The antibody covered a largely helical surface on a PhoU domain-containing protein from a Synergistaceae bacterium. One part of this surface, rich in charged side chains, lay under the light chain, while a more hydrophobic part lay under the heavy chain. No binding data were measured here: every structure and every effect is a prediction.

Target sequence: MNGVGDIERIGDHAQNLIELYDYKRENGVVFSPLARGEFEDMFRTVERAVCLSLESFAEEDPAKAHEVIDVLEEEIDSKEQSMRKSHIERLNHGECNPQSGVIFIDILSNMERIGDHAHNFAFIALDIAKLHA

Starting antibody Fv: VH: EVQLQQSGAELARPGASVKLSCKASGYNFDLQQMQWVKQRPGQGLEWIGAINPVLDIRRYIQNFKGKATLTADKSSSTAYMQLSSLASEDSAVYYCARIDLSAKRYVMDYWGQGTSVTVSS VL: DIVMTQSPASLSMAIGEKVTIRCITSTDIANDINWYQQKPGEPPKLLISEARYLEPGVPSRFSSSGYGTDFVFTIENMLSEDVADYYCLQDFSEDKTFGGGTKLEIK

The two are predicted to dock like this:
């Protein structure tokens, strides 16, 4: 077990995010200030999870791994769940443009997947730290 | 209750084209991504590609680029696959399957009953 | 394309025995593997997602484990209704690929 798959998946999802934001820009899709704020907050949390997972591996630091596993993953899941639920309800009630809604969900899904892979990688870092202790 | 109803069996000559349909019901079509899978008689499953009907984005595995064309009609909640330049190796059962975009895990959870395509000389 | 090497190609088991099916991948796919059951004349049915989660209504005698490149699917206490073809599927990449399948029969 070496975590290469998790690193590749993070990169793939980051590339998907770039393409989705390019698509959004090219097609004039604009998120509300509320949605933009939610995504900015989500990006910050996901970025922190990725950075801490990598640092925990490089430094063999169990505390950083545990922060990703025990704190940040739960935060990411909670944010994703809340944002997804409210957005699906708006789509089902015809309260937002379907194109904007599907792009929103796809961006959210990619960010959550990055968080999942950071979480998996943090477990690998924790296992390695235990082996060398 | 999610249902995917596929069109009836097709008999075609070599070189012809056929257009298969997959009608979705019981769920919001805008929240589905449609997948297509081939199975030749007595053989395994082969993923062909997918369409996102709202974004009009399509993906094909290399072997089916130029062979399969995926489209969708949101007003009728129907996805289509056209197979062109039919040959004997295209004789198979073709399945549609959906991925629920509102779900936490993106998996092919509901499948159509399949459409048999037979290419005969 | 990610190659999925599924083994064995066929398997004959007595009722009550443990069934083990393996899927080896050409690259690390983390836990992005799903398991399908297909009975004659029927479409595939999803049993297990992400290497471990049973789909609703799937009996607990079915399980899966694995990570990276080596995955195992297990049926504890085989029943006659478990006679079917079984497939692994990777959805790690956008280009999904199936294993070659395992035909499960009663001995």

Antibody residues carry the prefix H: or L: for the heavy or light chain, and target residues carry none. Numbering is sequential along each chain and follows no antibody scheme.

At the start, the light chain reached G5, D6, R9, R113 and I124. CDR-H2 rested against Y23, P98, Q99, V102 and I103, and CDR-H3 met D77, R84, I88 and S109. Each design was built on, and compared with, the best one so far, called the parent.

## Design 1: L:E55->Q

Predicted binding for the L:E55->Q variant was stronger than for the starting antibody. This CDR-L2 position made no lasting contact with the target as either glutamate or glutamine, so the contacts did not explain the gain. The substitution removed a negative charge while keeping nearly the same shape, and any benefit was presumably indirect. This design became the parent.

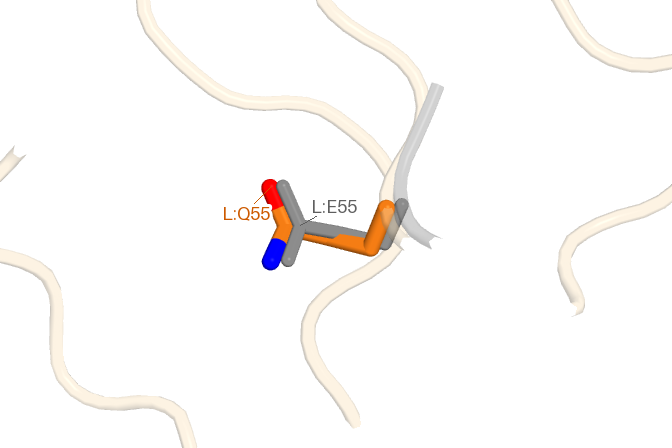
L:E55->Q, with no target residue near enough to draw; in the close-ups, old side chains are gray, new ones orange and target residues blue. Only one of the repeated predictions is pictured each time, with dashes for its possible hydrogen bonds; the discussion ignores those that don't recur across predictions.

## Design 2: L:D32->L + L:S93->Q

Per the model, L:D32->L + L:S93->Q probably lowered affinity sharply. In the parent, L:D32 of CDR-L1 formed a salt bridge with R9, while L:S93 of CDR-L3 only grazed that arginine. The variant could not be placed on the target with confidence, so its new contacts were unknown. Leucine cannot pair with a positive charge, which makes the loss of the aspartate a plausible cause, but the substitutions were not tested separately. The parent was kept.

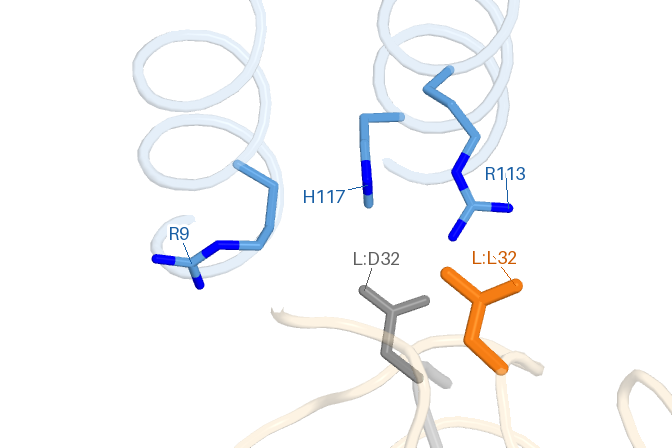
L:D32->L beside target residues R9, R113 and H117.

## Design 3: L:F92->A

Modelled binding improved with L:F92->A. The phenylalanine in CDR-L3 had lain against G5, E8 and R9, and its backbone had hydrogen-bonded to R9. Alanine retained only the packing against R9 in this prediction, and the salt bridge between L:D32 and R9 also disappeared.

A shorter list of contacts therefore went with a better result, and the contacts alone did not account for it. One reading is that a bulky ring fitted poorly against this polar stretch of helix, where a methyl group was enough. L:A92 was carried forward.

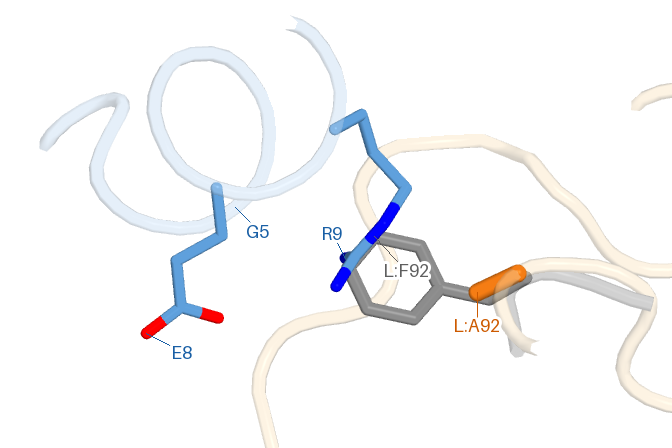
L:F92->A beside target residues G5, E8 and R9.

## Design 4: L:A30->L + L:D32->H

The L:A30->L + L:D32->H variant was predicted to bind far more weakly than the parent. Both positions are in CDR-L1, where L:A30 had sat against G5 and L:D32 had paired with R113. No reliable arrangement of the complex emerged, so any explanation is tentative. Leucine may have been too large for a spot so close to the target's helix, and histidine lacks the negative charge that complements an arginine. Either or both could have been responsible, and neither was retained.

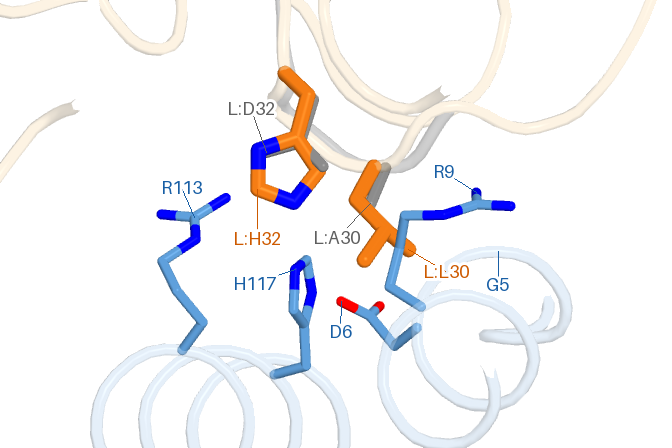
L:A30->L + L:D32->H, with the variant overlaid on the earlier design's pose, near G5, D6, R9, R113 and H117.

## Design 5: L:D28->T

According to the model, L:D28->T probably left affinity about where it was. The aspartate in CDR-L1 had hydrogen-bonded to the backbone of G5. Threonine gave up that bond but still leaned on G5, and the hydrogen bond from its own backbone to R9 persisted. This suggested that the negative charge and the bond to G5 were dispensable when another small polar residue filled the space. The parent kept L:D28.

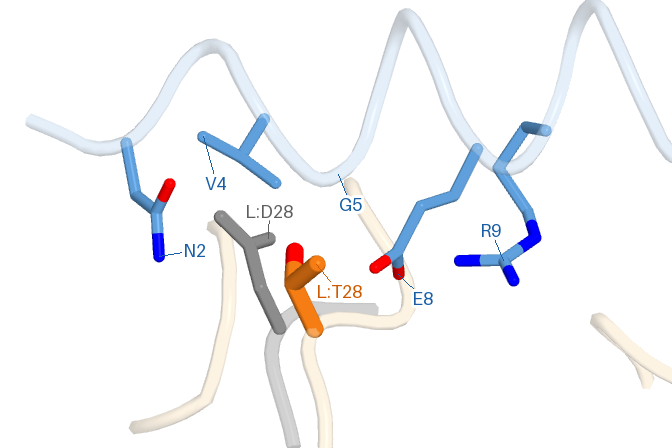
L:D28->T among target residues N2, V4, G5, E8 and R9.

## Design 6: H:L55->P

Computed binding worsened greatly with H:L55->P. This CDR-H2 leucine had nestled among Y23, V102 and I103, with a hydrogen bond from its backbone to Y23. Proline still touched Y23 and I103 but lost both V102 and the hydrogen bond. Its ring has a shorter reach than leucine, restricts the backbone and leaves no amide hydrogen to donate. The likely cost was a poorer fit of both side chain and backbone to the hydrophobic patch. The leucine stayed.

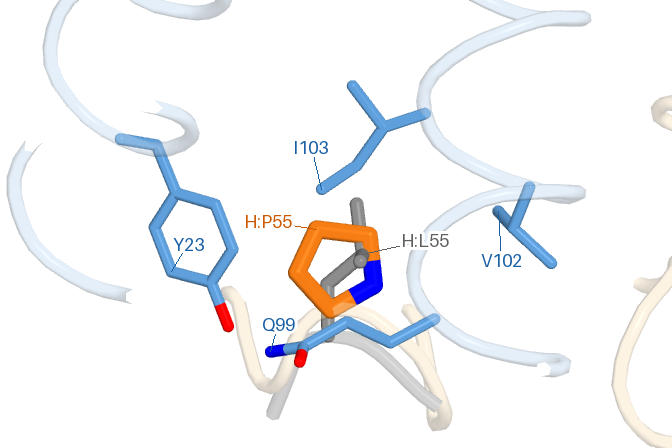
H:L55->P beside target residues Y23, Q99, V102 and I103.

## Design 7: H:Y106->R + L:D32->E

Predicted binding strength for H:Y106->R + L:D32->E was far above that of the parent. In CDR-H3, the tyrosine had touched and hydrogen-bonded to S109. Arginine instead lay against the target's D106 and formed a salt bridge with it. Nearby, the backbone of H:S102 gained a hydrogen bond to R84.

In CDR-L1, glutamate preserved the salt bridge that aspartate had made with R113. One methylene longer, it also lay against R9 and H117 and hydrogen-bonded to the histidine. Each new side chain thus met an opposite charge, a plausible basis for the gain, although their separate shares could not be determined. Both entered the new parent.

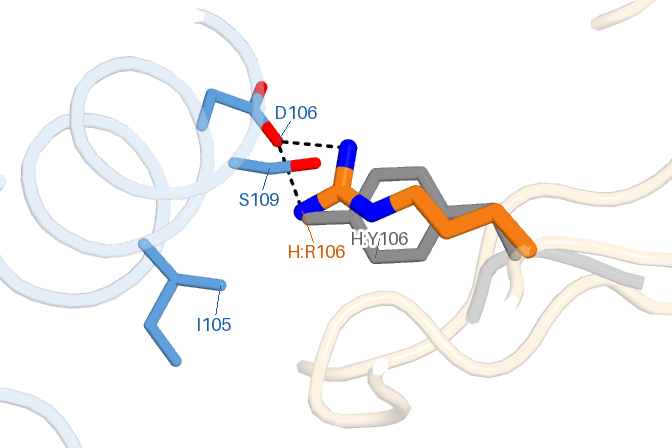
H:Y106->R beside target residues I105, D106 and S109.

## Design 8: H:D30->I

The model indicated that H:D30->I probably made little difference to affinity. The CDR-H1 aspartate had touched P98, and isoleucine kept that contact while also reaching L91. A hydrophobic side chain looks like a natural match for these neighbours, yet the added contact brought no clear benefit, perhaps because it lay at the rim of the interface. The substitution was not carried forward.

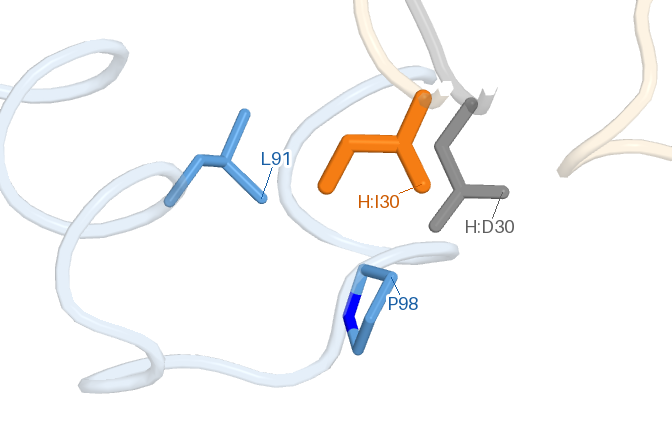
H:D30->I beside target residues L91 and P98.

## Design 9: L:I29->V + L:E32->R

Binding was predicted to worsen with L:I29->V + L:E32->R. Position L:29 only brushed R9 with either side chain. At L:32, arginine hydrogen-bonded to H13 and H117, but it lost the contact with R9 and placed a positive charge near R113, where there had been a salt bridge. Elsewhere, H:K104 gained a salt bridge with E112.

The new bonds apparently did not make up for what was lost. Charge reversal was the likelier cause, in keeping with the other designs that removed the acid at L:32, though an effect of the valine could not be excluded. The parent was unchanged.

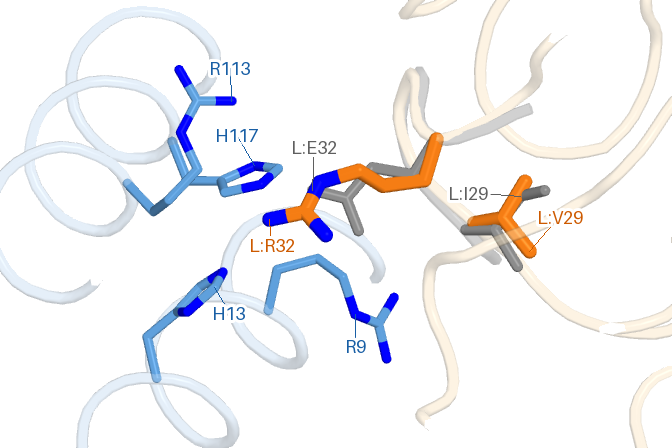
L:I29->V + L:E32->R with target residues R9, H13, R113 and H117.

## Design 10: H:L101->F + L:D28->G

The H:L101->F + L:D28->G variant appeared, by prediction, to bind more weakly than the parent. In CDR-H3, leucine had skimmed R84, V102, I105 and D106, whereas phenylalanine settled against V102 and D106. In CDR-L1, glycine kept the backbone bond to R9 but lost its hold on G5. L:E32 also slipped away from R9, while L:T27 gained a hydrogen bond to E8 and L:E50 no longer sat close to the like charge of D116.

Since threonine had been tolerated at L:28, the missing hydrogen bond to G5 was an unlikely explanation by itself. Glycine may have loosened the loop, or the phenylalanine may have crowded its neighbours. Both were dropped.

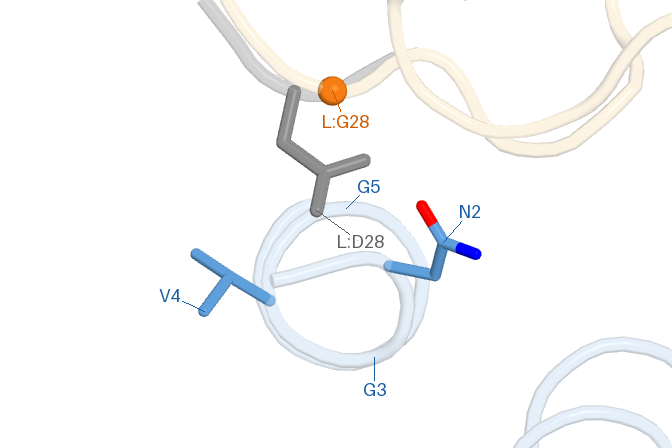
L:D28->G beside target residues N2, G3, V4 and G5.

## Design 11: L:A92->R

In the model, L:A92->R probably reduced affinity by a large margin. Alanine in this parent touched R9 and hydrogen-bonded to it through the backbone. Arginine kept both interactions and added salt bridges with E8 and D12, and L:E32 gained one with R9. However, the new positive charge sat close to R9 itself, L:D28 lost its backbone bond to R9, and H:L55 lost contact with Q99.

New salt bridges were evidently no guarantee of improvement. Repulsion may have contributed, and since alanine had also outperformed phenylalanine, this position seemed to have little tolerance for bulk. L:A92 remained.

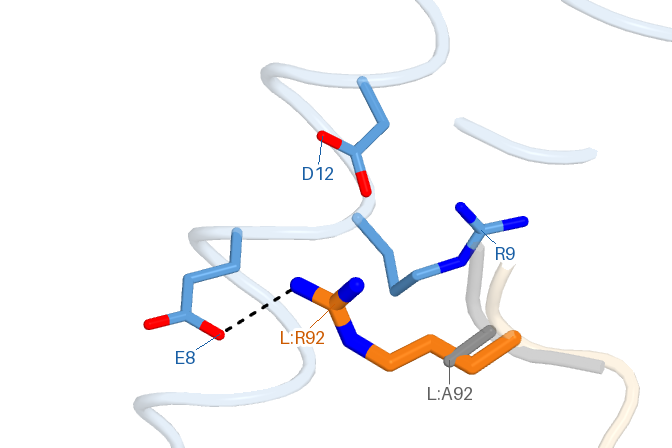
L:A92->R beside target residues E8, R9 and D12.

## Design 12: H:V54->T + H:R58->K

Predicted binding held roughly steady with H:V54->T + H:R58->K, both in CDR-H2. Valine had touched P98, Q99 and V102, and threonine, similar in shape but bearing a hydroxyl, kept P98 and V102. Neither arginine nor lysine at H:58 engaged the target consistently. These conservative changes seemed to leave the fit largely intact, and the parent was retained.

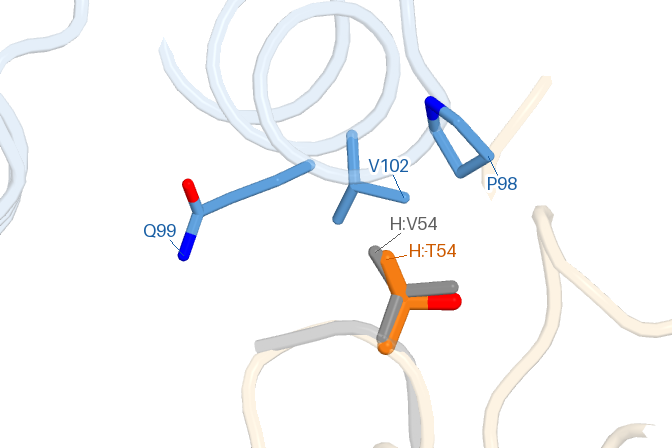
H:V54->T beside target residues P98, Q99 and V102.

## Design 13: H:L55->I + L:A92->P

Modelled binding strength for H:L55->I + L:A92->P fell below that of the parent. Isoleucine still met Y23, V102 and I103, but lost Q99 and the backbone hydrogen bond to Y23. Proline at L:92 stayed against R9 but no longer bonded to it through the backbone. In addition, H:I57 lost contact with Y23, while the backbone of H:A103 gained a hydrogen bond to R84.

Both substitutions constrain the backbone, isoleucine by branching close to it and proline by closing a ring onto it. That may explain the missing bonds, but the decline could not be assigned to either alone. Neither was kept.

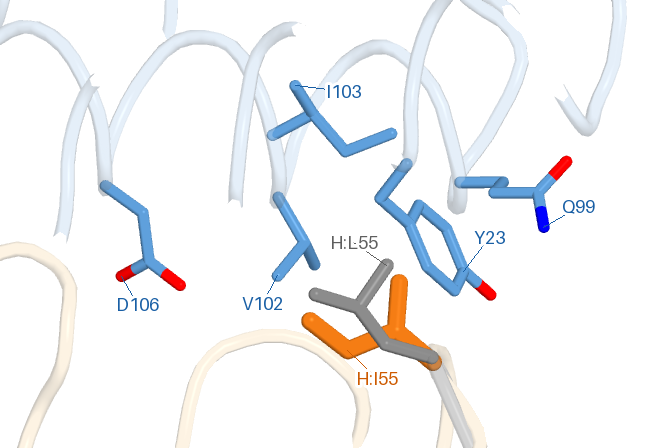
H:L55->I with target residues Y23, Q99, V102, I103 and D106.

## Design 14: H:V54->T

On its own, H:V54->T probably did not alter affinity appreciably, according to the model. As in Design 12, threonine touched P98 and V102 but not Q99. Isolating the substitution made it unlikely that the earlier pair had hidden two opposing effects. A small branched side chain seemed sufficient here, with or without a hydroxyl. The parent kept its valine.

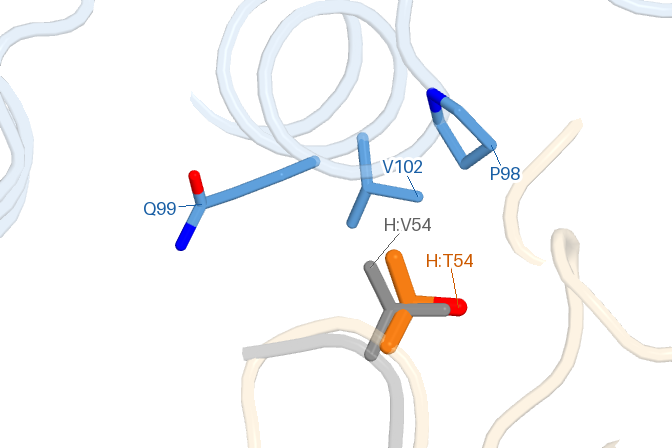
H:V54->T as a single substitution, beside P98, Q99 and V102.

## Design 15: H:F29->A

Computed binding was essentially maintained with H:F29->A. Neither residue at this CDR-H1 position made steady contact with the target. A salt bridge appeared between H:K104 and E112 without bringing a net gain. A phenylalanine here commonly supports the loop from within, so a neutral binding prediction does not show that removing it is harmless to folding. H:F29 stayed.

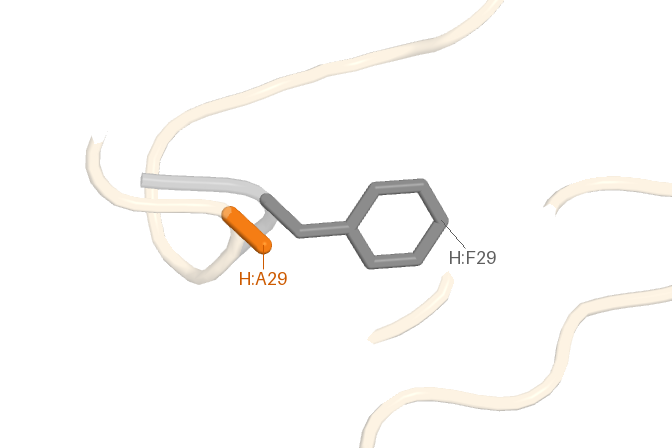
H:F29->A, with no target residue close enough to be shown.

## Design 16: H:V107->L

The H:V107->L variant was expected to bind about as well as the parent. Although it directly follows H:R106 in CDR-H3, this position had no persistent contact with the target before or after the change. The slightly larger hydrophobic side chain apparently found nothing new to engage, and it was not adopted.

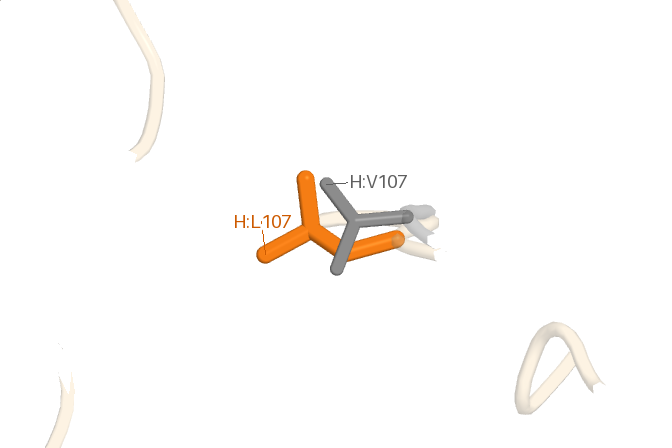
H:V107->L, with no target residue within drawing range.

## Design 17: L:E50->Q

By the model's estimate, L:E50->Q probably left affinity much the same. The CDR-L2 glutamate had formed a salt bridge with R113 but also sat near the negatively charged D116. Neutral glutamine made only glancing contact with R113 and removed the like-charge pairing. The lost attraction and the relieved repulsion may have roughly cancelled. The parent kept L:E50.

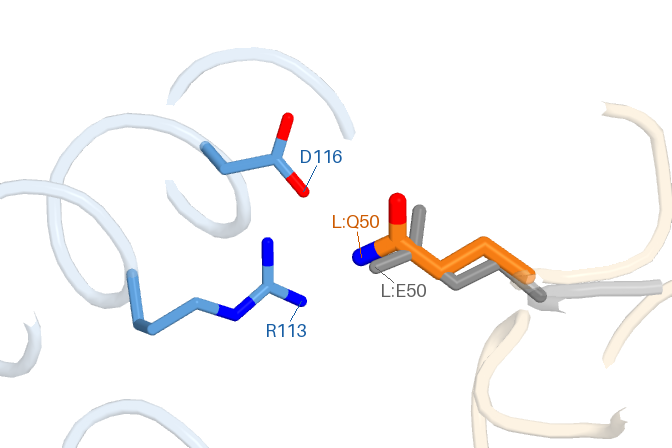
L:E50->Q with target residues R113 and D116.

## The resulting antibody

The best overall was Design 7, which carried L:E55->Q + L:F92->A + H:Y106->R + L:D32->E. Its predicted binding was far stronger than that of the starting antibody, and its interface was modelled with confidence.

Final Fv: VH: EVQLQQSGAELARPGASVKLSCKASGYNFDLQQMQWVKQRPGQGLEWIGAINPVLDIRRYIQNFKGKATLTADKSSSTAYMQLSSLASEDSAVYYCARIDLSAKRRVMDYWGQGTSVTVSS VL: DIVMTQSPASLSMAIGEKVTIRCITSTDIANEINWYQQKPGEPPKLLISEARYLQPGVPSRFSSSGYGTDFVFTIENMLSEDVADYYCLQDASEDKTFGGGTKLEIK

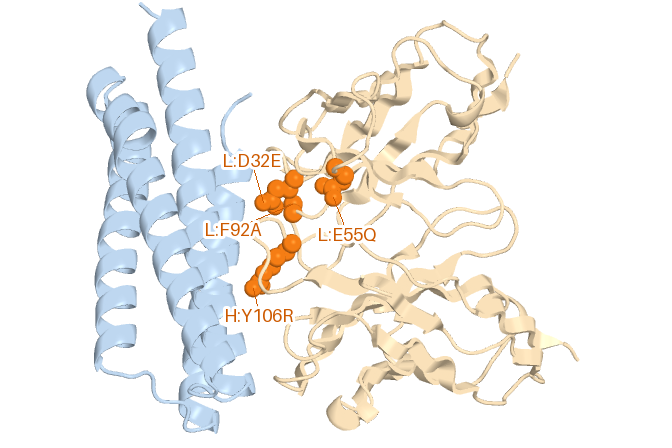
The whole final complex, with the target in pale blue, the antibody in pale orange and the side chains that differ from the start as orange spheres.

## What this target wants from a binder

The predictions favored matching charges at particular sites: a glutamate at L:32, reaching R113, H117 and R9, together with an arginine at H:106, facing D106. These were only tested as a pair. Every design without an acid at L:32 fared worse, although each also carried a second substitution.

On the hydrophobic patch, the predictions favored leucine at H:55, lying among Y23, Q99, V102 and I103 with its backbone bonded to Y23. Beside it, either valine or threonine served at H:54. Against R9, they favored a small side chain at L:92, where alanine did best. Glutamine was also preferred to glutamate at L:55, for reasons the contacts did not reveal. There was latitude at L:28 for threonine, at H:30 for isoleucine and at L:50 for glutamine.

The predictions argued against proline at H:55, bulky or positive side chains at L:92, and removing or reversing the negative charge at L:32. They also cautioned against judging a substitution by its added contacts, because on this closely mixed surface a side chain that reached an opposite charge could land beside a like one as well.